Client: The target is small nuclear ribonucleoprotein E, from Opisthokonta.

Target sequence: MSSKQTKQTNLPPINLIFKFLQQSSVVTIWLYEQTQSRIQGKIRGFDEFMNIVIDDAVELSNGKKSELGRILLKGDNITLISSLDV

Starting binder sequence: SEFERLKQYYLKNILIYLFILSMFEKWFEKRRKEATEESEKLLKKIRKGKKKLRKIRDRYEKGEVSEEAHKELKKMVEEIYDEFVEYLKSQ

A model of the two together, with the target as the first chain:
Amino acid sequence: MSSKQTKQTNLPPINLIFKFLQQSSVVTIWLYEQTQSRIQGKIRGFDEFMNIVIDDAVELSNGKKSELGRILLKGDNITLISSLDV
Amino acid sequence: SEFERLKQYYLKNILIYLFILSMFEKWFEKRRKEATEESEKLLKKIRKGKKKLRKIRDRYEKGEVSEEAHKELKKMVEEIYDEFVEYLKSQ
């Protein structure tokens, strides 16, 4: 029987992060020095250096939505990964 | 085979742990000008954790698969995660 998380944080619980990567989930990726934009899409693949291939990628910036298709995000440009923002 | 499937399962888990620790490591590296004694200690722990993960990965690739080693890796990563979360809260 799984337990409920008792604290709220900006970083998702580790089991959820593990699940995102294990199941190739749809995620939100926050970019370094682009604090007003984020990438959403489905994880296609990743490596130990935090490089990620994202399918059906969409950039959300200042209320604008841009479809990017399949992209490679270099680990150095990624600040944080989280669940899809609903 | 069942052994090969189990080996690949553990290797993928190690990859995920390396990814997670790399995320924490890059967070600190991008903020080097804001480094403190506390942040440097945690960064060192993250780097040690990644080194241990790679060492165990090498053993698993050679067929030296151990559930006990994997449980230790899981516990280690969870402890680092907890410390990282507490560090973020203190900022």
């Amino acid at each position: 029987m799984s337990s409920k998380q008792t604290k709220q944080t900006n970083l998702p619980p580790i089991n959820l992060i593990f699940k995102f990567l294990q199941q190739s989930s749809v995620v939100t990726i926050w970019l370094y020095e682009q604090t007003q934009s984020r990438i959403q899409g489905k994880i296609r693949g990743f490596d130990e250096f935090m490089n990620i291939v994202i399918d059906d990628a969409v950039e959300l910036s200042n209320g604008k939505k841009s479809e990017l298709g399949r992209i490679l995000l270099k680990g150095d440009n990624i600040t944080l990964i989280s669940s899809l923002d609903v | 085979s069942e052994f090969e499937r189990l080996k690949q399962y553990y290797l993928k888990n190690i990859l995920i742990y390396l990814f997670i620790l790399s995320m924490f490591e890059k967070w600190f590296e991008k903020r080097r000008k804001e480094a403190t004694e506390e942040s440097e200690k945690l960064l060192k722990k993250i780097r040690k954790g990644k080194k241990k993960l790679r060492k165990i990965r090498d053993r698993y690739e050679k067929g030296e698969v151990s559930e006990e080693a994997h449980k230790e890796l899981k516990k280690m990563v969870e402890e680092i995660y907890d410390e990282f979360v507490e560090y973020l809260k203190s900022q």

Consultant: Every structure and binding outcome discussed here is a computer prediction, not a measurement.

Client: Does the binder mutant with Y17K and K30D outperform the starting sequence?

Consultant: No, it is predicted to underperform badly, with no reliable binding pose. In the parent sequence, Tyr17 rests against target Phe18, while Lys30 touches target Tyr32 and hydrogen-bonds to the backbone of Asp76 and Ile78. Aspartate cannot donate such bonds and may repel Asp76, though losing the Tyr17 ring could matter too.

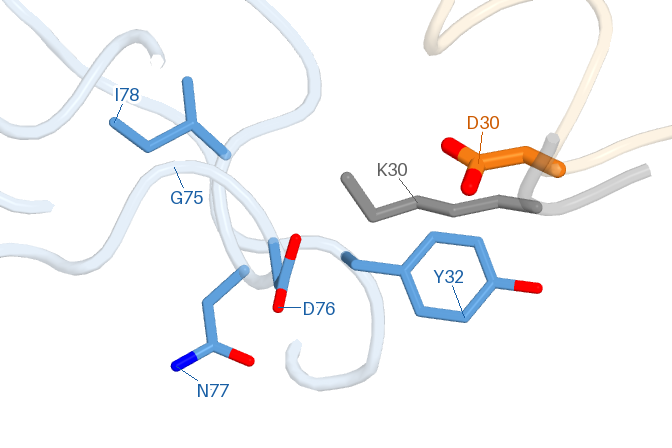
K30D near target Tyr32, Asp76 and Ile78, with the old side chain gray, the new one orange and target residues blue. In every panel, a dashed line is a polar contact in that particular model; only those that persist from model to model count as bonds in the text.

Client: Do Y17R, R54K, R57L and Y81F make the binder stick better?

Consultant: No, predicted binding is much worse, and no clear complex emerges. Binder Arg54 and Arg57 normally form salt bridges with target Glu48, which leucine cannot do. Binder Tyr81 lies against target Leu11, Pro13 and Ile14 and bonds to the Pro12 backbone, presumably through the hydroxyl that phenylalanine lacks. Tyr17 changes too, so the blame cannot be divided.

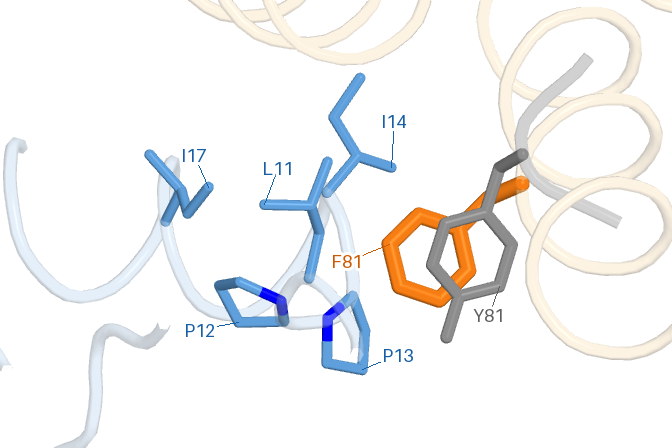
Y81F beside target Leu11, Pro12, Pro13 and Ile14.

Client: Is complex formation favoured or disfavoured by F19M, Y81F and K89R?

Consultant: Strongly disfavoured in the prediction, which leaves the placement uncertain. Phe19, on the binder's first helix, nestles among target Leu21, Phe46, Met50 and Ile52, and flexible methionine may fill that hydrophobic patch less well. The Tyr81 hydroxyl is also removed, while Lys89 has no steady contact to lose.

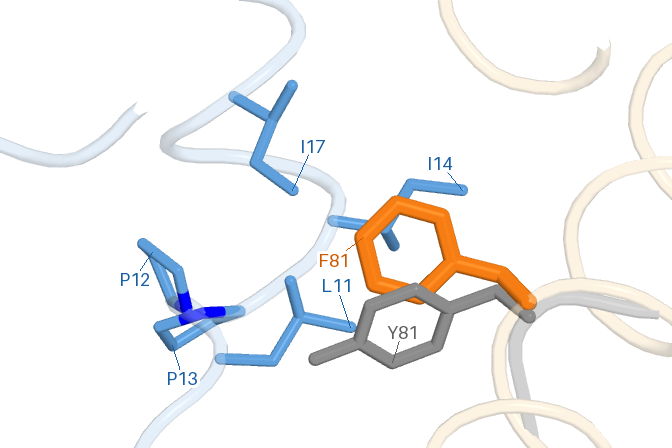
Y81F laid onto the parent's pose, near target Leu11, Pro12 and Ile14.

Client: What happens to binding with I16T and R54Y?

Consultant: Predicted binding decreases. Binder Ile16 touches target Phe18, Leu21, Gln22 and Phe46; threonine keeps the first two and hydrogen-bonds to Gln22, but loses Phe46. Tyr54 only grazes target Glu48, where arginine makes a salt bridge. New bonds from binder Asn13 to target Gln22 and from Tyr81 to the target's Ile14 backbone apparently fail to compensate.

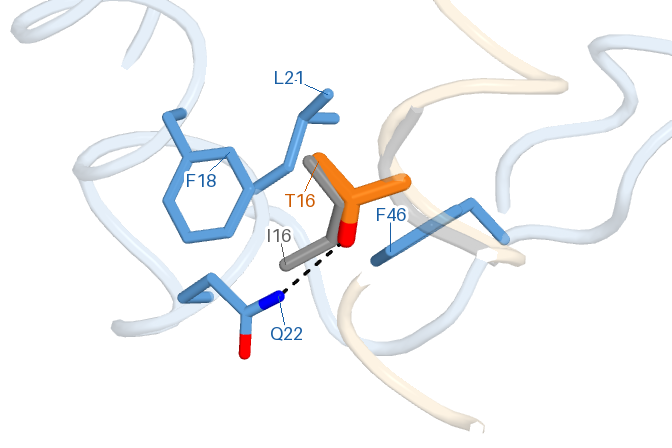
I16T among target Phe18, Leu21, Gln22 and Phe46.

Client: What is the expected effect of F19K, K26H, K30L and Y81M?

Consultant: They are expected to diminish binding sharply, leaving no trustworthy pose. F19K puts a charge into the hydrophobic patch. Binder Lys26 normally touches target Met50 and Gly75 and pairs with Asp76, a role that suits the shorter, mostly neutral histidine poorly. Leu30 and Met81 also lack the hydrogen-bonding groups of their predecessors.

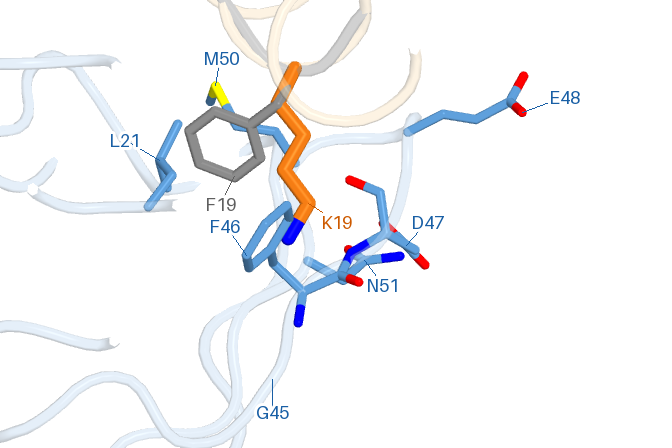
F19K superimposed on the parent's pose, near target Leu21, Phe46 and Met50.

Client: Does the mutant with N13T, K30R and Y60F outperform the parent sequence?

Consultant: Yes, it is predicted to, and it becomes the parent sequence. Arg30 keeps the contact with target Tyr32 and the backbone bonds to Asp76 and Ile78, and adds one to Gly75. Arginine's branched tip can serve several carbonyls at once, a plausible but unisolated source of the gain. Thr13 touches target Phe18 as asparagine does, and position 60 stays off the interface.

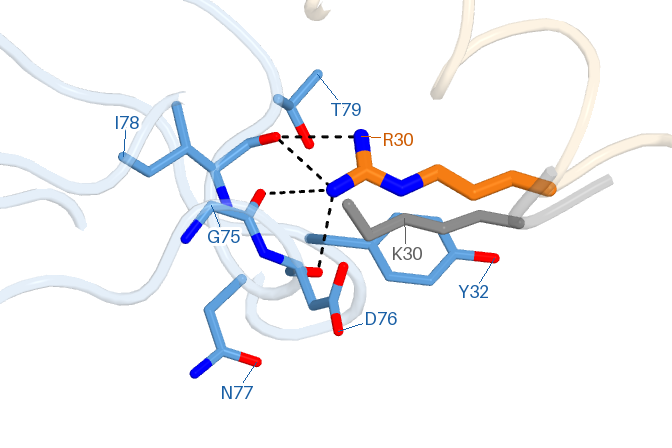
K30R beside target Tyr32, Gly75, Asp76 and Ile78.

Client: Do R30E and R57L tighten binding?

Consultant: No, predicted binding is far weaker, without a dependable docking position. Glutamate replaces the binder's hydrogen-bond donor with a negative charge near target Asp76, and Leu57 cannot pair with target Glu48. Both remove positive charge facing acidic residues, so either could be responsible.

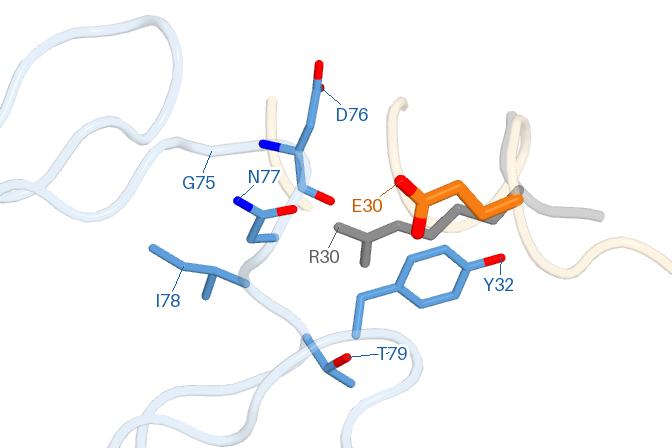
R30E laid onto the parent's pose, near target Gly75, Asp76 and Ile78.

Client: Do K26R, W27Y, R30K and K74E favour or disfavour the complex?

Consultant: They strongly disfavour it in the model. Arg26 keeps the salt bridge to target Asp76 and gains a bond to the Phe49 backbone, but leaves Gly75. Lys30 retains only the Asp76 bond, Tyr27 loses tryptophan's contact with target Gln8, and position 74 makes no steady contact. Even substitutions within a chemical family can rearrange the bonding.

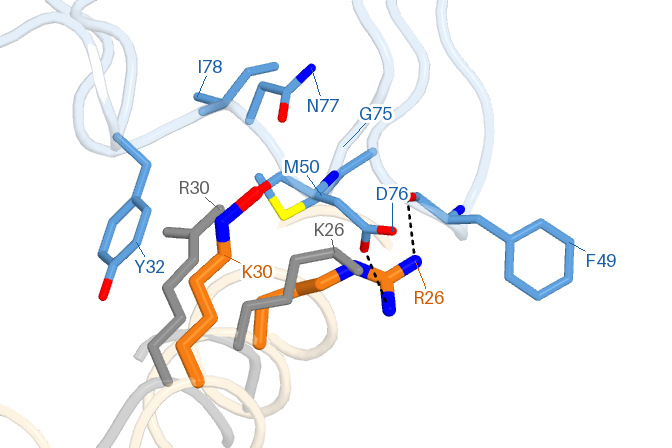
K26R and R30K near target Tyr32, Phe49, Met50 and Asp76.

Client: How does binding respond to Y9K and W27M?

Consultant: Predicted binding increases, and both carry forward into the parent sequence. Met27 trades tryptophan's contact with polar target Gln8 for one with hydrophobic Leu11, and binder Met23 now also reaches target Ile17. Lys9 gives up only a faint touch on target Gln22. Better nonpolar packing is a reasonable explanation, although the substitutions are not tested separately.

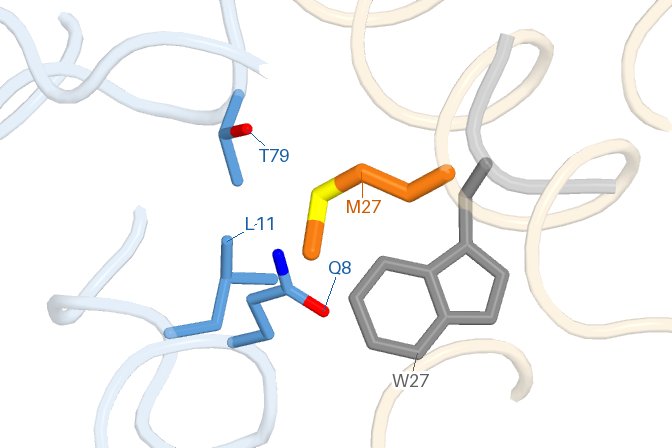
W27M near target Gln8, Leu11 and Thr79.

Client: What should I expect from K12I, F19M, I20L and F24Y?

Consultant: Expect a large loss of binding, with no convincing modelled complex. Isoleucine lacks the amine with which binder Lys12 probably bonds to the target's Gln22 backbone. The others alter hydrophobic contacts: Phe19 in its patch, Ile20 on target Ile17 and Phe24 on target Leu11. Shape may matter here as well as greasiness.

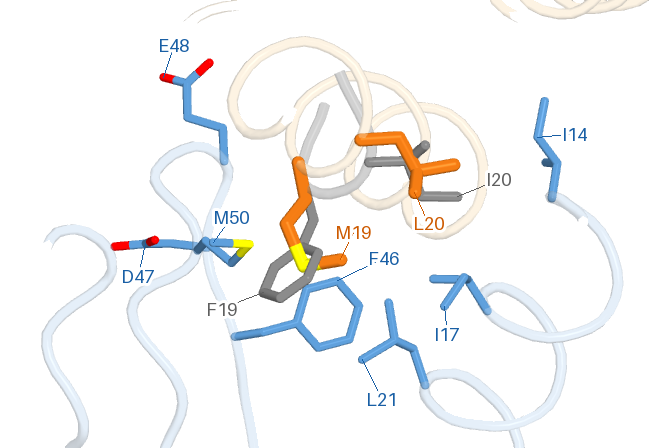
F19M and I20L near target Ile17, Leu21, Phe46 and Met50.

Client: Does the mutant with T13S, R32E, K44E and E61L beat the parent sequence?

Consultant: Yes, it is predicted to bind better and becomes the parent sequence. Ser13 still touches target Phe18, and binder positions 32, 44 and 61 have no steady target contact before or after. Elsewhere, binder Leu88 gains target Leu11 while Met23 loses target Ile17. These contacts do not clearly explain the improvement.

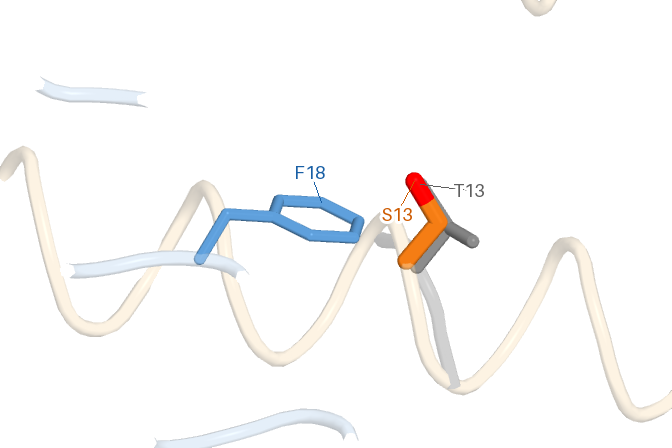
T13S beside target Phe18.

Client: Do L15V and F19L give a better grip on the target?

Consultant: No, the predicted grip is much worse, and the binder finds no well-defined position. Binder Leu15 lies along target Phe46, Asp47 and Glu48, while Phe19 meets Leu21, Phe46, Met50 and Ile81. Both replacements are hydrophobic but smaller, so they may leave gaps around target Phe46.

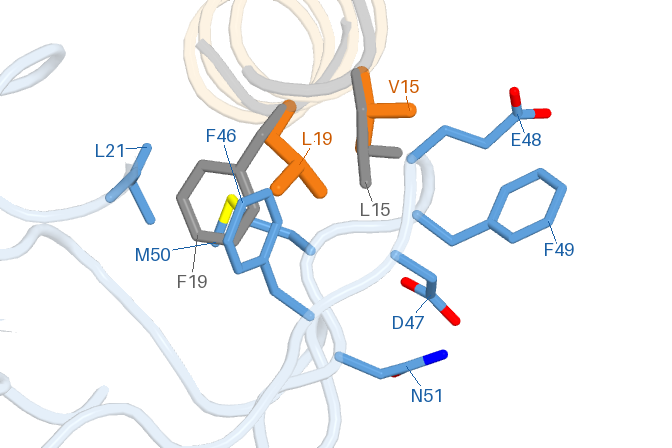
F19L and L15V overlaid on the parent's pose, near target Leu21, Phe46 and Glu48.

Client: Is complex formation helped or hindered by M23Y and E78R?

Consultant: Greatly hindered, according to the prediction. Tyr23 keeps methionine's contacts with target Met50 and Leu80, adds Leu11 and bonds to the Ile81 backbone. Arg78 presses on target Ile14, which glutamate only brushes. The contacts do not explain the loss, and they show that touching more need not mean better predicted binding.

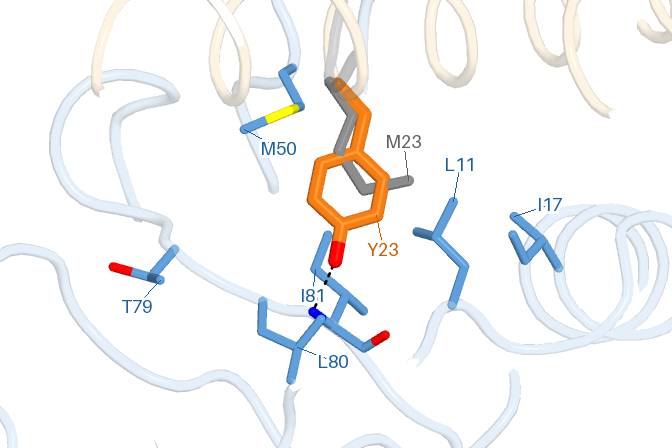
M23Y among target Leu11, Met50, Leu80 and Ile81.

Client: What happens with S13M, F19D, S22V and F24Y?

Consultant: Predicted binding falls steeply, and no credible pose remains. Asp19 would bury a charge in the target's hydrophobic patch, and valine lacks the hydroxyl with which binder Ser22 presumably bonds to the target's Glu48 backbone. The contacts from positions 13 and 24 to target Phe18 and Leu11 could suffer too.

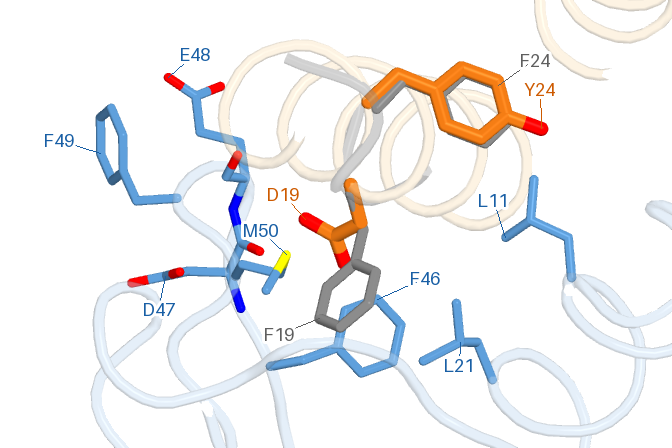
F19D and F24Y laid onto the parent's pose, near target Leu11, Leu21, Phe46 and Met50.

Client: What effect is expected from F19Y, I20V, V77I and Y81F?

Consultant: A severe drop in expected binding, with the arrangement unresolved. Tyr19 brings a hydroxyl into nonpolar surroundings, while Phe81 removes one from a likely hydrogen bond. Val20 shortens the binder's reach toward target Ile17, and the parent's Val77 only skims target Ile14. No single cause can be separated out.

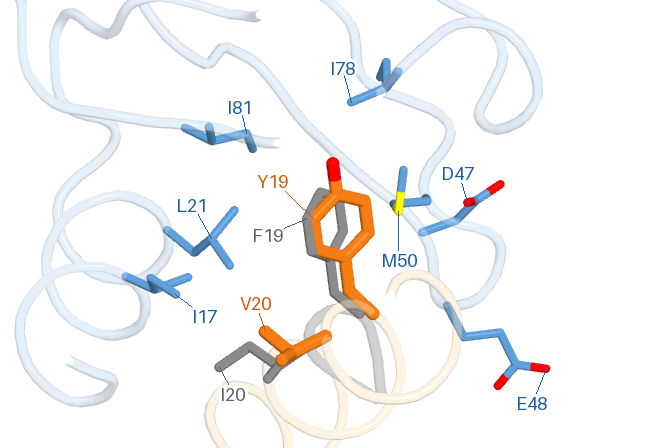
F19Y and I20V superimposed on the parent's pose, near target Ile17, Leu21, Met50 and Ile81.

Client: Does the mutant with K26N and M27T outperform the parent sequence?

Consultant: No, it is predicted to underperform. Asn26 loses the salt bridge to target Asp76 and hardly reaches Met50 and Gly75. Thr27 leaves target Leu11 and only grazes Thr79, and binder Leu88 loses Leu11 too. Both new side chains seem too short to do the old jobs.

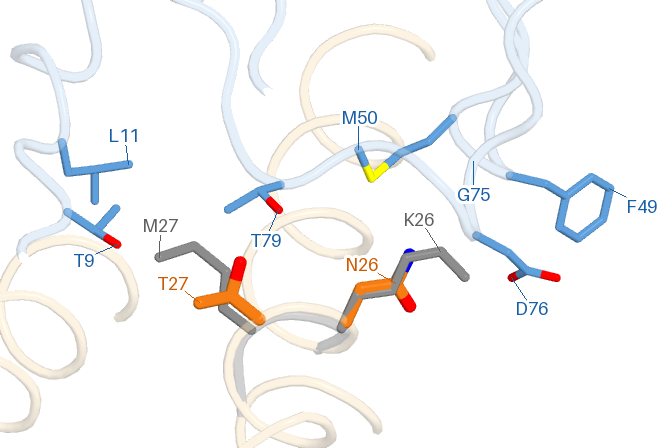
K26N and M27T near target Leu11, Met50, Asp76 and Thr79.

Client: Do S13I, M23F and R30Y make the binder stick better?

Consultant: No, modelled binding is much worse. Tyr30 touches target Tyr32 and Thr79, but keeps only the Ile78 backbone bond, losing those to Gly75 and Asp76. Ile13 and Phe23 keep their predecessors' partners. Binder Lys26 sits closer against target Asp76, while Lys12 stops packing against Gln22. The lost bonds are a plausible cause, though added bulk may contribute.

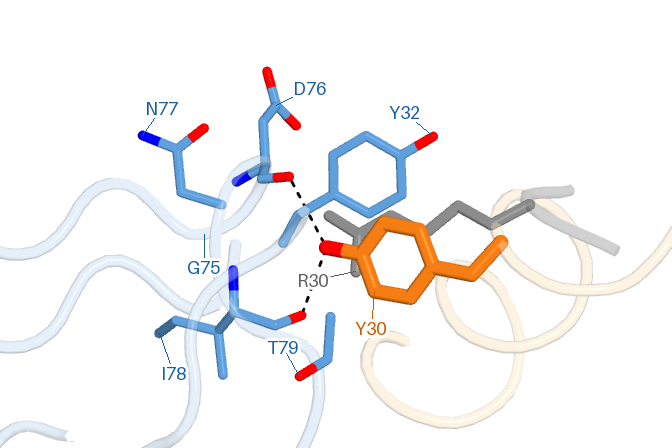
R30Y beside target Tyr32, Asp76, Ile78 and Thr79.

Client: Is the complex favoured or disfavoured by F19R, K26I and R57M?

Consultant: Heavily disfavoured in the prediction, which offers no reliable pose. Arg19 brings charge to the target's hydrophobic patch, while Ile26 and Met57 remove the charges that pair with target Asp76 and Glu48. The chemistry looks mismatched at all three sites.

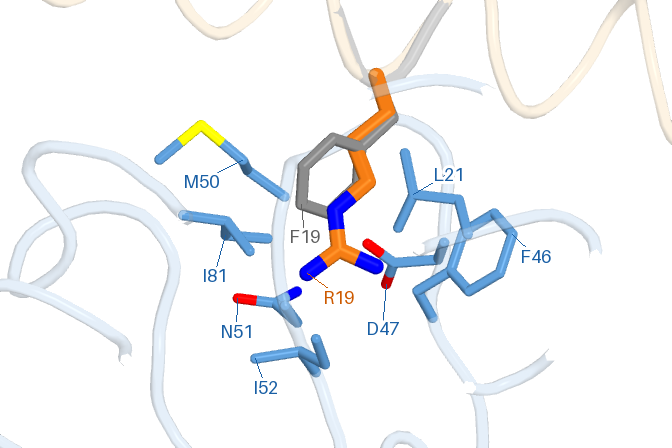
F19R overlaid on the parent's pose, near target Leu21, Phe46, Met50 and Ile81.

Client: What happens to binding with S13K, I16P, M27Y and R30K?

Consultant: Predicted binding decreases greatly. Lys13 scarcely meets target Phe18, and Pro16 loses target Gln22 and may distort the binder's first helix. Tyr27 leaves target Leu11, and Lys30 bonds to target Tyr32 and Asp76 but no longer to Gly75 or Ile78. Binder Lys12 also loses its bond to target Gln22, and Met23 its contact with Leu80. A new bond from Tyr81 to the target's Ile14 backbone apparently cannot offset this.

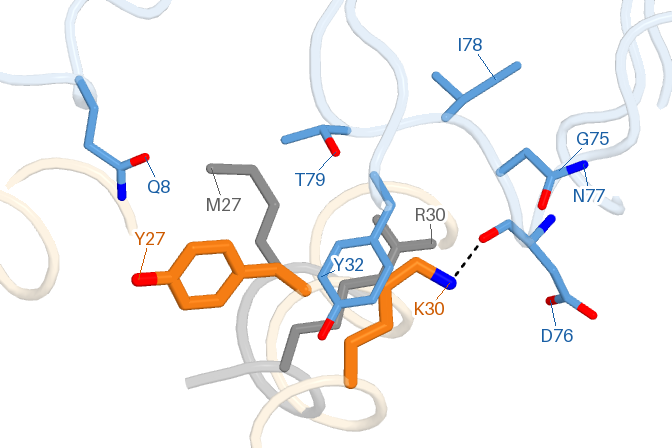
R30K and M27Y near target Gln8, Tyr32, Asp76 and Ile78.

Client: Which design comes out best overall?

Consultant: The one carrying Y9K, N13S, W27M, K30R, R32E, K44E, Y60F and E61L. It is predicted to bind far better than the starting sequence, with a confidently modelled interface.

Final binder sequence: SEFERLKQKYLKSILIYLFILSMFEKMFERREKEATEESEKLLEKIRKGKKKLRKIRDRFLKGEVSEEAHKELKKMVEEIYDEFVEYLKSQ

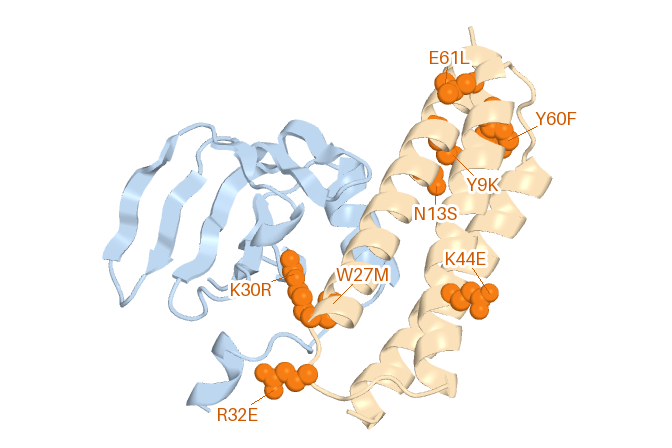
The whole final complex, with the target pale blue, the binder pale orange and side chains that differ from the start as orange spheres.

Client: So what does this target want from a binder?

Consultant: The predictions favour a hydrophobic face on the first helix, with binder Leu15, Ile16, Tyr17, Phe19, Ile20 and Met23 covering target Ile17, Phe18, Leu21, Phe46, Met50 and Leu80. Every mutant replacing Phe19 loses its reliable pose, though each carries other substitutions. Target Leu11 suits nonpolar partners, here binder Phe24, Met27, Phe84 and Leu88, along with Tyr81, which also bonds to the target's Pro12 backbone.

Around that core, the predictions favour long, positive side chains: binder Arg30 for the target backbone at Gly75, Asp76 and Ile78, Lys26 for Asp76, and Arg54 and Arg57 for Glu48. Binder Lys12 and Ser22 supply further hydrogen bonds, and small polar residues serve well at position 13.

Since substitutions always come in groups, the warnings are inferences. The predictions argue against charge or a changed shape at binder position 19, acidic residues at 30, shorter side chains at 15, 16, 26 and 27, aromatic rings at 23, and removing the Tyr81 hydroxyl or the charges facing target Glu48 and Asp76.